A phenylalanine on a helix of the target, followed by a loop rich in hydrophobic side chains, marked this binding site. The target was the tRNA-binding domain of the phenylalanine--tRNA ligase beta subunit from Mesoplasma florum.

Target sequence: SKLNTKLVIGHIEESDPIEGTKLKKTKTRIGENKYATILSTSRNIEEDKFAIVALPGAKLANGLELENREILGILSEGMFCGFNEIGLPNSVLTEDEQQDVYYIDSIYKNMDEMVGREIS

The starting design was a 64-residue minibinder: MSAEEIIRRIEEELKKMSPEEIEELIRYIPGIPLSPKDKRRLHYLAVRYYAAKAFGLEILPEGQ

Co-folded model of the target and the binder:
Amino acid sequence: SKLNTKLVIGHIEESDPIEGTKLKKTKTRIGENKYATILSTSRNIEEDKFAIVALPGAKLANGLELENREILGILSEGMFCGFNEIGLPNSVLTEDEQQDVYYIDSIYKNMDEMVGREIS
Amino acid sequence: MSAEEIIRRIEEELKKMSPEEIEELIRYIPGIPLSPKDKRRLHYLAVRYYAAKAFGLEILPEGQ
């Protein structure tokens, strides 16, 4: 596969800003009755969107190995992949794409059934 | 040829391309004779196909 294991399709069900910070706390479904709290500073976080979630143990294309992180007393259990994490270099990305979460907008049917599917 | 036809023909090619070929196409979009608006449309379309092919996802047309 092009990426290491531990990437799954997730559905952002809730997003709430953390007062006094640039962080948003999300409740993201990552499988049948499986949820992850994911903290993000990305400006395009949006409820009811489908994203690629890197879970702890994922090794991303940029060499980052993801671990759980506690921020402001809240455990973040994953990371939303941006366009770089899916493999596109900045040289072909817009400025916004260099900072934004990549949302899966090309799969319109049965997306709820795809949540938790490992991507490789 | 109209912008719509140019984009349609490129989409047919995108269906056949590898992720690496799609990345290269994205790099060439600035040189295609399209308006800035239509270049953005093509760019996002190509990124959509790139992700689908890189991750083994299906692209389903809306309304099917």

Binder helix 2 lay against the target loop from L88 to V92. Helix 3 crossed that phenylalanine, target F83, and reached target Y102 and I119, while the binder's trailing loop met target I107 and K109. Every structure and outcome here was computed, and none was checked by experiment. Each mutant was made from the baseline, meaning the best design up to that point, and every swap was in the binder.

The first mutant carried H43→F, replacing a helix 3 histidine that touched and hydrogen-bonded to target E97. Predicted affinity was much higher, and this became the baseline. The binder shifted, and the new ring settled against target F83, N90, V92 and L93. Covering that largely hydrophobic patch was probably worth more than the histidine's polar contact.

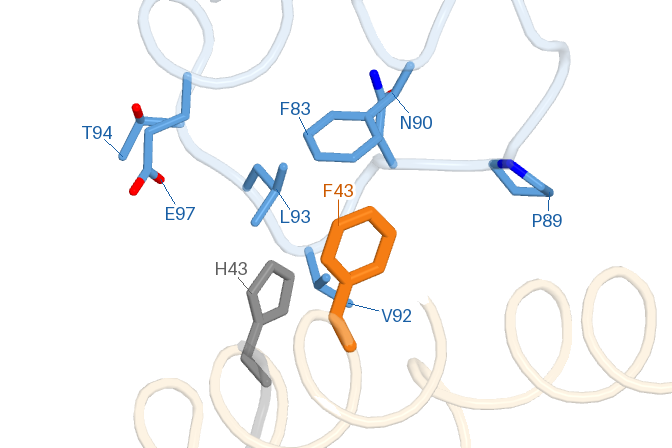
H43→F near target F83, N90, V92, L93 and E97, with the old side chain in gray, the new one in orange and target residues in blue. Throughout, dashed lines are the polar contacts of just the one model drawn; only those that persist from model to model count as bonds in the text.

F43→R/L57→I changed that phenylalanine along with a loop leucine that rested on target Y108 and M114. The pair was predicted to be very damaging. In a shifted pose, R43 formed a salt bridge with target E97 and a hydrogen bond to the V92 backbone, while I57 touched target I107 and Y108. Losing the aromatic packing was the likely cause, although the two swaps were not separated.

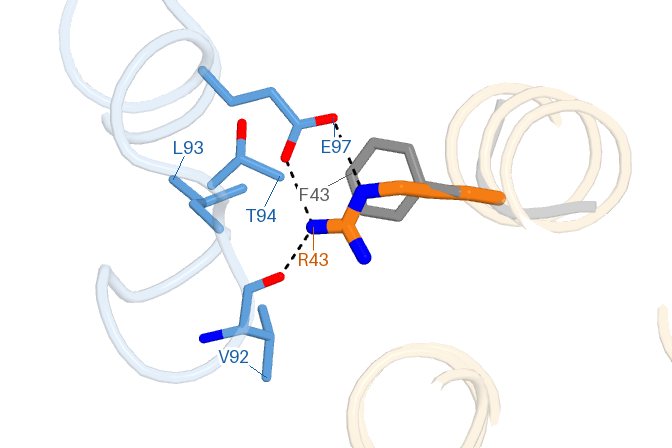
F43→R beside target V92, L93 and E97, with the old binder laid onto the new pose.

In K39→W/Y44→E, both swaps fell in helix 3, where the lysine touched target V92 and the tyrosine covered target F83 and L93. Predicted affinity was far lower. The binder could not be placed reliably, so there were no new contacts to interpret. A carboxylate facing hydrophobic residues or an ill-fitting tryptophan could each have been responsible.

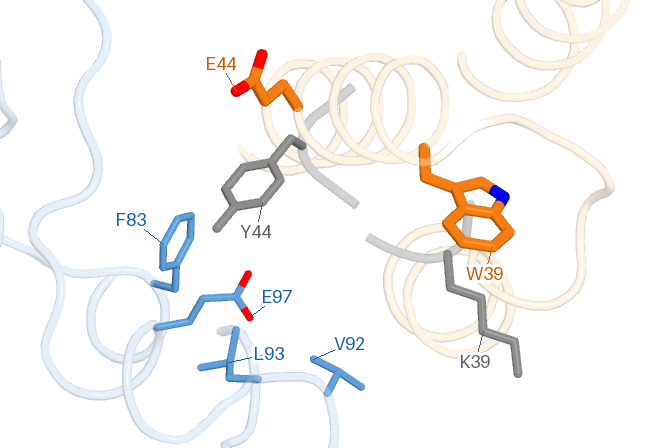
Y44→E and K39→W with target F83, V92, L93 and E97.

E23→Q removed the charge from a helix 2 glutamate that lay against target L88. The swap was predicted to be harmless but brought no gain, and the baseline stood. Q23 kept that contact and hydrogen-bonded to the backbone of target G87. Some packing was lost elsewhere, including that of binder V47 on target L88, which may have offset the new bond.

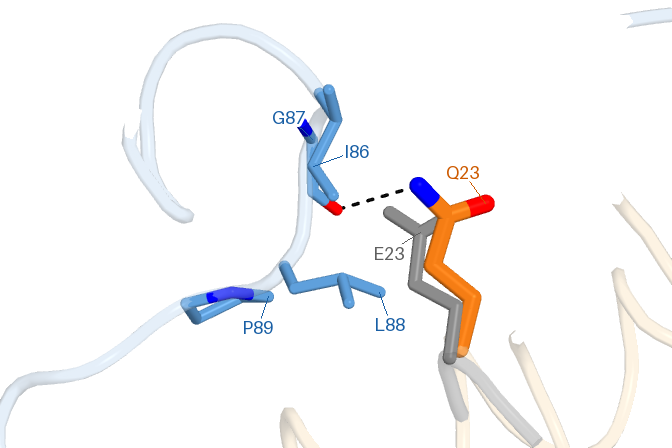
E23→Q beside target I86, G87, L88 and P89.

Y50→F took the hydroxyl off a helix 3 tyrosine that leaned on target L88. This was predicted to be helpful, and F50 joined F43 in the baseline. The ring still met target L88, and binder R40 lost its salt bridge to target E97, so the contacts did not explain the gain. One possibility was that a purely nonpolar ring cost less to bury there.

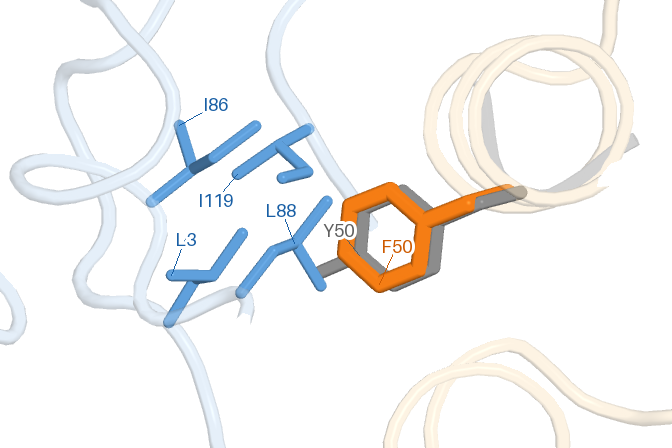
Y50→F among target L3, I86, L88 and I119.

V47→Y enlarged a helix 3 valine that sat among target F83, L88 and Y102. Predicted affinity fell sharply. The tyrosine kept those neighbours and added target I86, while binder I26 lost touch with target L88. The space probably suited a compact side chain, and a large ring with a polar tip may have strained the surrounding fit despite reaching more of the target.

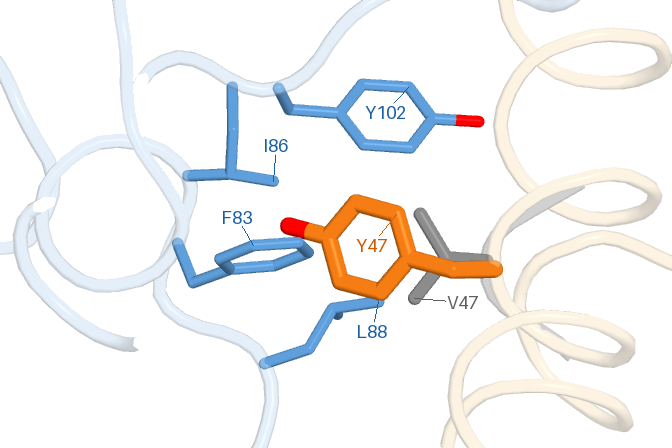
V47→Y among target F83, I86, L88 and Y102.

In the trailing loop, L60→V shortened a leucine that touched target I107, Y108 and K109. The change was predicted to be tolerated, though it was not carried forward. Valine reached only target K109, suggesting that the leucine's wider contacts contributed little.

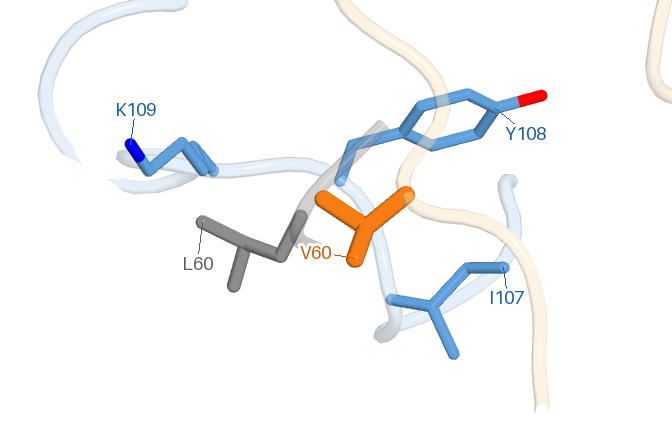
L60→V next to target I107, Y108 and K109.

K39→A/I59→L altered the lysine on target V92 and a loop isoleucine on target Y108. Together the swaps were predicted to be very harmful. A39 had no consistent partner, while L59 stayed on target Y108. The pose moved, and helix 2 lost several of its contacts with the target loop while gaining another. The lysine may have helped to seat the binder, but neither swap could be blamed alone.

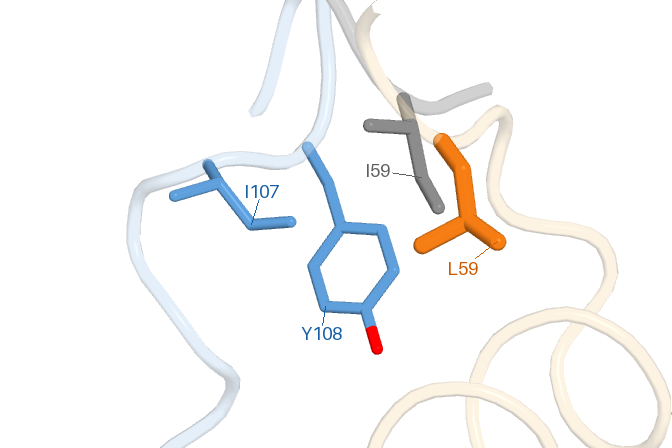
I59→L beside target I107 and Y108.

I26→L/I59→P combined a swap in helix 2, where isoleucine met target L88 and P89, with another at the loop position on target Y108. Predicted affinity was essentially unchanged, and the baseline was kept. L26 had the same partners as before, whereas P59 only grazed target I107. Either the I59 contact was dispensable or new ones compensated, such as a hydrogen bond from binder R48 to the backbone of target S106.

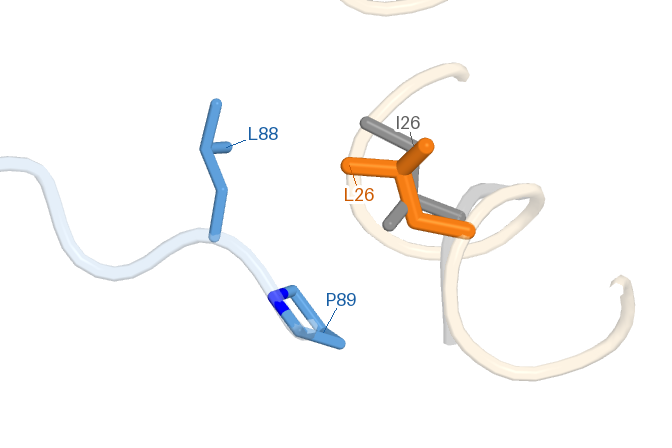
I26→L against target L88 and P89.

F55→N replaced a phenylalanine at the end of helix 3 that nestled among target V8, I9, I52, R117, E118 and I119, with a backbone hydrogen bond to R117. The mutant had much lower predicted affinity. The binder shifted, leaving N55 against target L3 and hydrogen-bonded to the backbone of target I86. A small amide evidently could not fill the largely hydrophobic pocket, which had probably anchored this end of the helix.

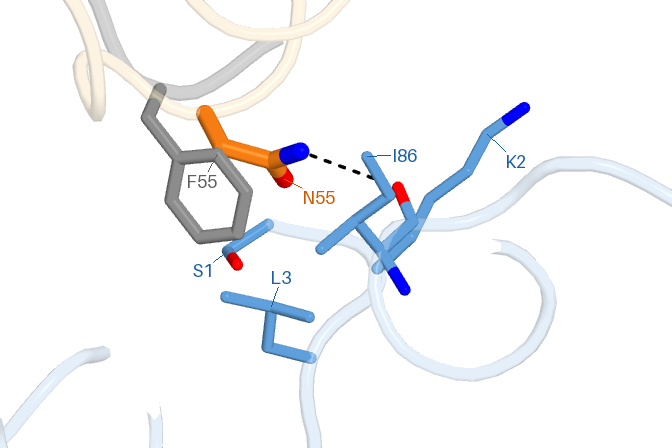
F55→N with target S1, K2, L3 and I86, the old binder superimposed on the new pose.

E23→R/A54→L changed the glutamate on target L88 and a helix 3 alanine that touched target I119 and hydrogen-bonded through its backbone to target S120. The combination was predicted to be advantageous, and both swaps entered the baseline. R23 added hydrogen bonds to the backbone of target I86 and G87, while L54 kept the alanine's partners. Nearby, binder F50 gained target I86 and binder F55 gained target L7, and the salt bridge from binder R40 to target E97 returned. Either the new polar bonds or fuller hydrophobic packing could have accounted for the result.

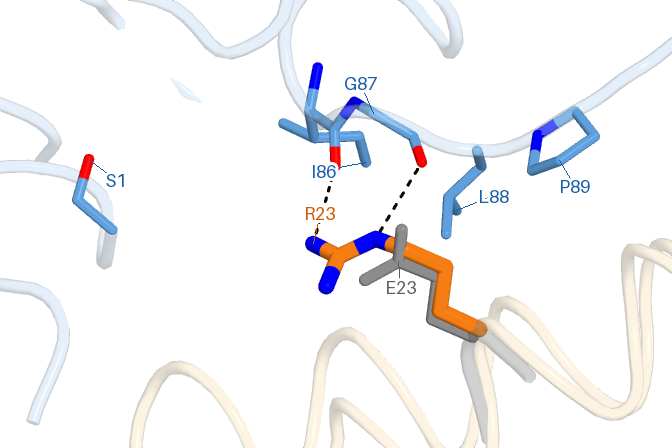
E23→R beside target I86, G87, L88 and P89.

P30→Y exchanged a helix 2 proline that rested on target V92. Predicted affinity was lower. The tyrosine found no lasting contact with the target, so the swap seemed to give up a small, close fit for a ring with nothing to lie against.

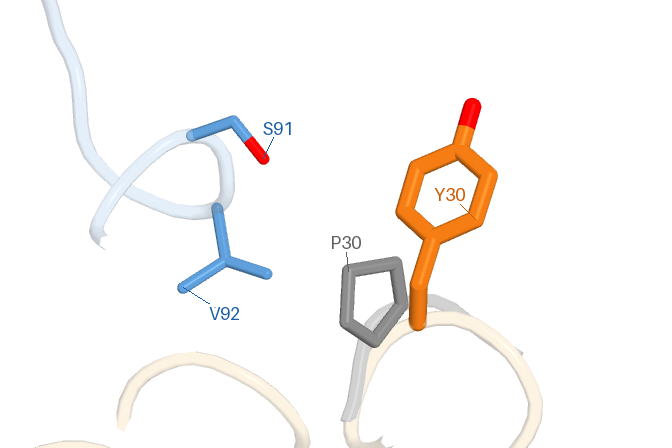
P30→Y near target S91 and V92.

L57→A trimmed the loop leucine, which by then touched target I9, Y108 and M114. It was predicted to be harmless, and leucine stayed in the baseline. A57 held on to target Y108 alone, and the backbone of binder A52 gained a hydrogen bond to that same tyrosine. Bulk at position 57 appeared to be optional.

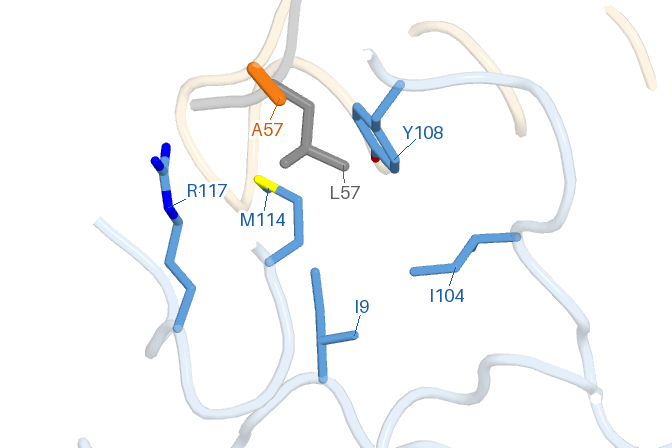
L57→A among target I9, I104, Y108, M114 and R117.

A51→G removed the methyl group through which this helix 3 position touched target Y102. The swap was predicted to be damaging. The backbones of binder G51 and V47 now hydrogen-bonded to target Y102, but V47 lost target L88. Those bonds probably did not repay the lost packing, and glycine may also have loosened the helix.

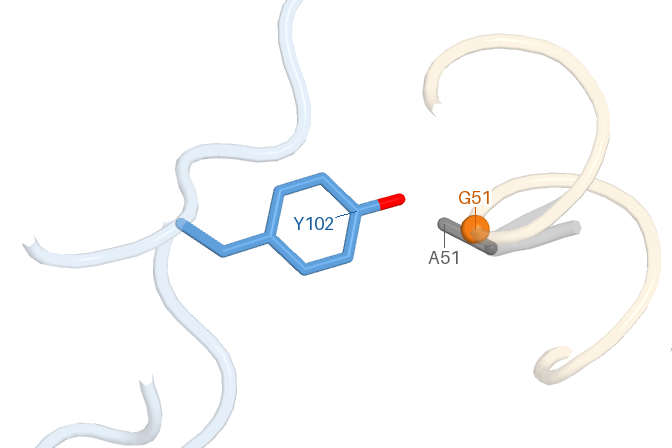
A51→G facing target Y102.

Y44→H/L54→A replaced the tyrosine on target F83 and L93 and returned the leucine on target I119 to alanine. Predicted affinity dropped. H44 made only glancing contact with the tyrosine's partners. A54 kept target I119 and S120, but binder F50 and F55 lost target I86 and L7 respectively. Thinner packing at either swapped position could have explained the decline.

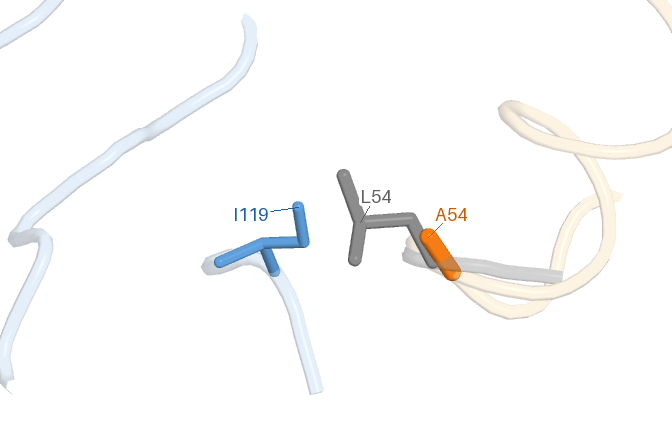
L54→A beside target I119.

R23→E restored glutamate in place of the arginine that touched target L88 and hydrogen-bonded to the backbone of target I86 and G87. The reversal was predicted to be tolerated, and the baseline did not change. E23 kept only the packing on target L88, and binder R40 lost its salt bridge to target E97. Because L54 remained, this suggested that A54→L had supplied most of the earlier joint gain and that the arginine's hydrogen bonds added little.

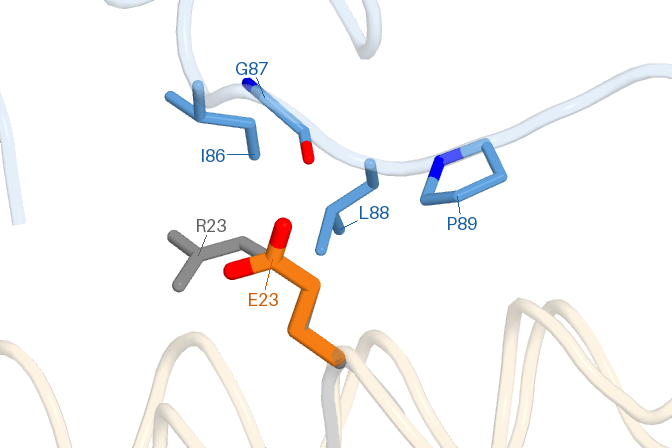
R23→E next to target I86, G87, L88 and P89.

The best design overall carried E23→R/H43→F/Y50→F/A54→L, with a confidently modelled interface and much higher predicted affinity than the start.

Final sequence: MSAEEIIRRIEEELKKMSPEEIRELIRYIPGIPLSPKDKRRLFYLAVRYFAAKLFGLEILPEGQ

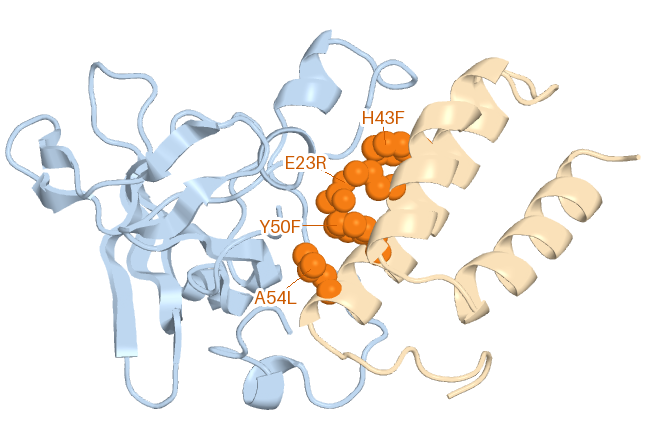
The whole final complex, with the target in pale blue, the binder in pale orange and the side chains that differ from the start as orange spheres.

The predictions favored a hydrophobic face on binder helix 3, held by F43 on the target patch of F83, V92 and L93, and by F55 in the pocket lined by target V8, I9, I52 and I119. Between them, they preferred valine to tyrosine at binder position 47, phenylalanine to tyrosine at 50, alanine to glycine at 51 and probably leucine to alanine at 54. In helix 2, proline at 30 suited target V92 better than tyrosine did. Binder Y44 and K39 looked worth keeping, although each was changed only alongside another swap. Position 23 accepted a positive, neutral or negative side chain, and loop positions 57 and 60 accepted smaller ones.

The changes to avoid, by these predictions, were polar residues at 43 or 55, a large ring at 47 or 30, and glycine at 51. Added hydrogen bonds and salt bridges did not rescue mutants that gave up well-fitted hydrophobic packing at the heart of the interface.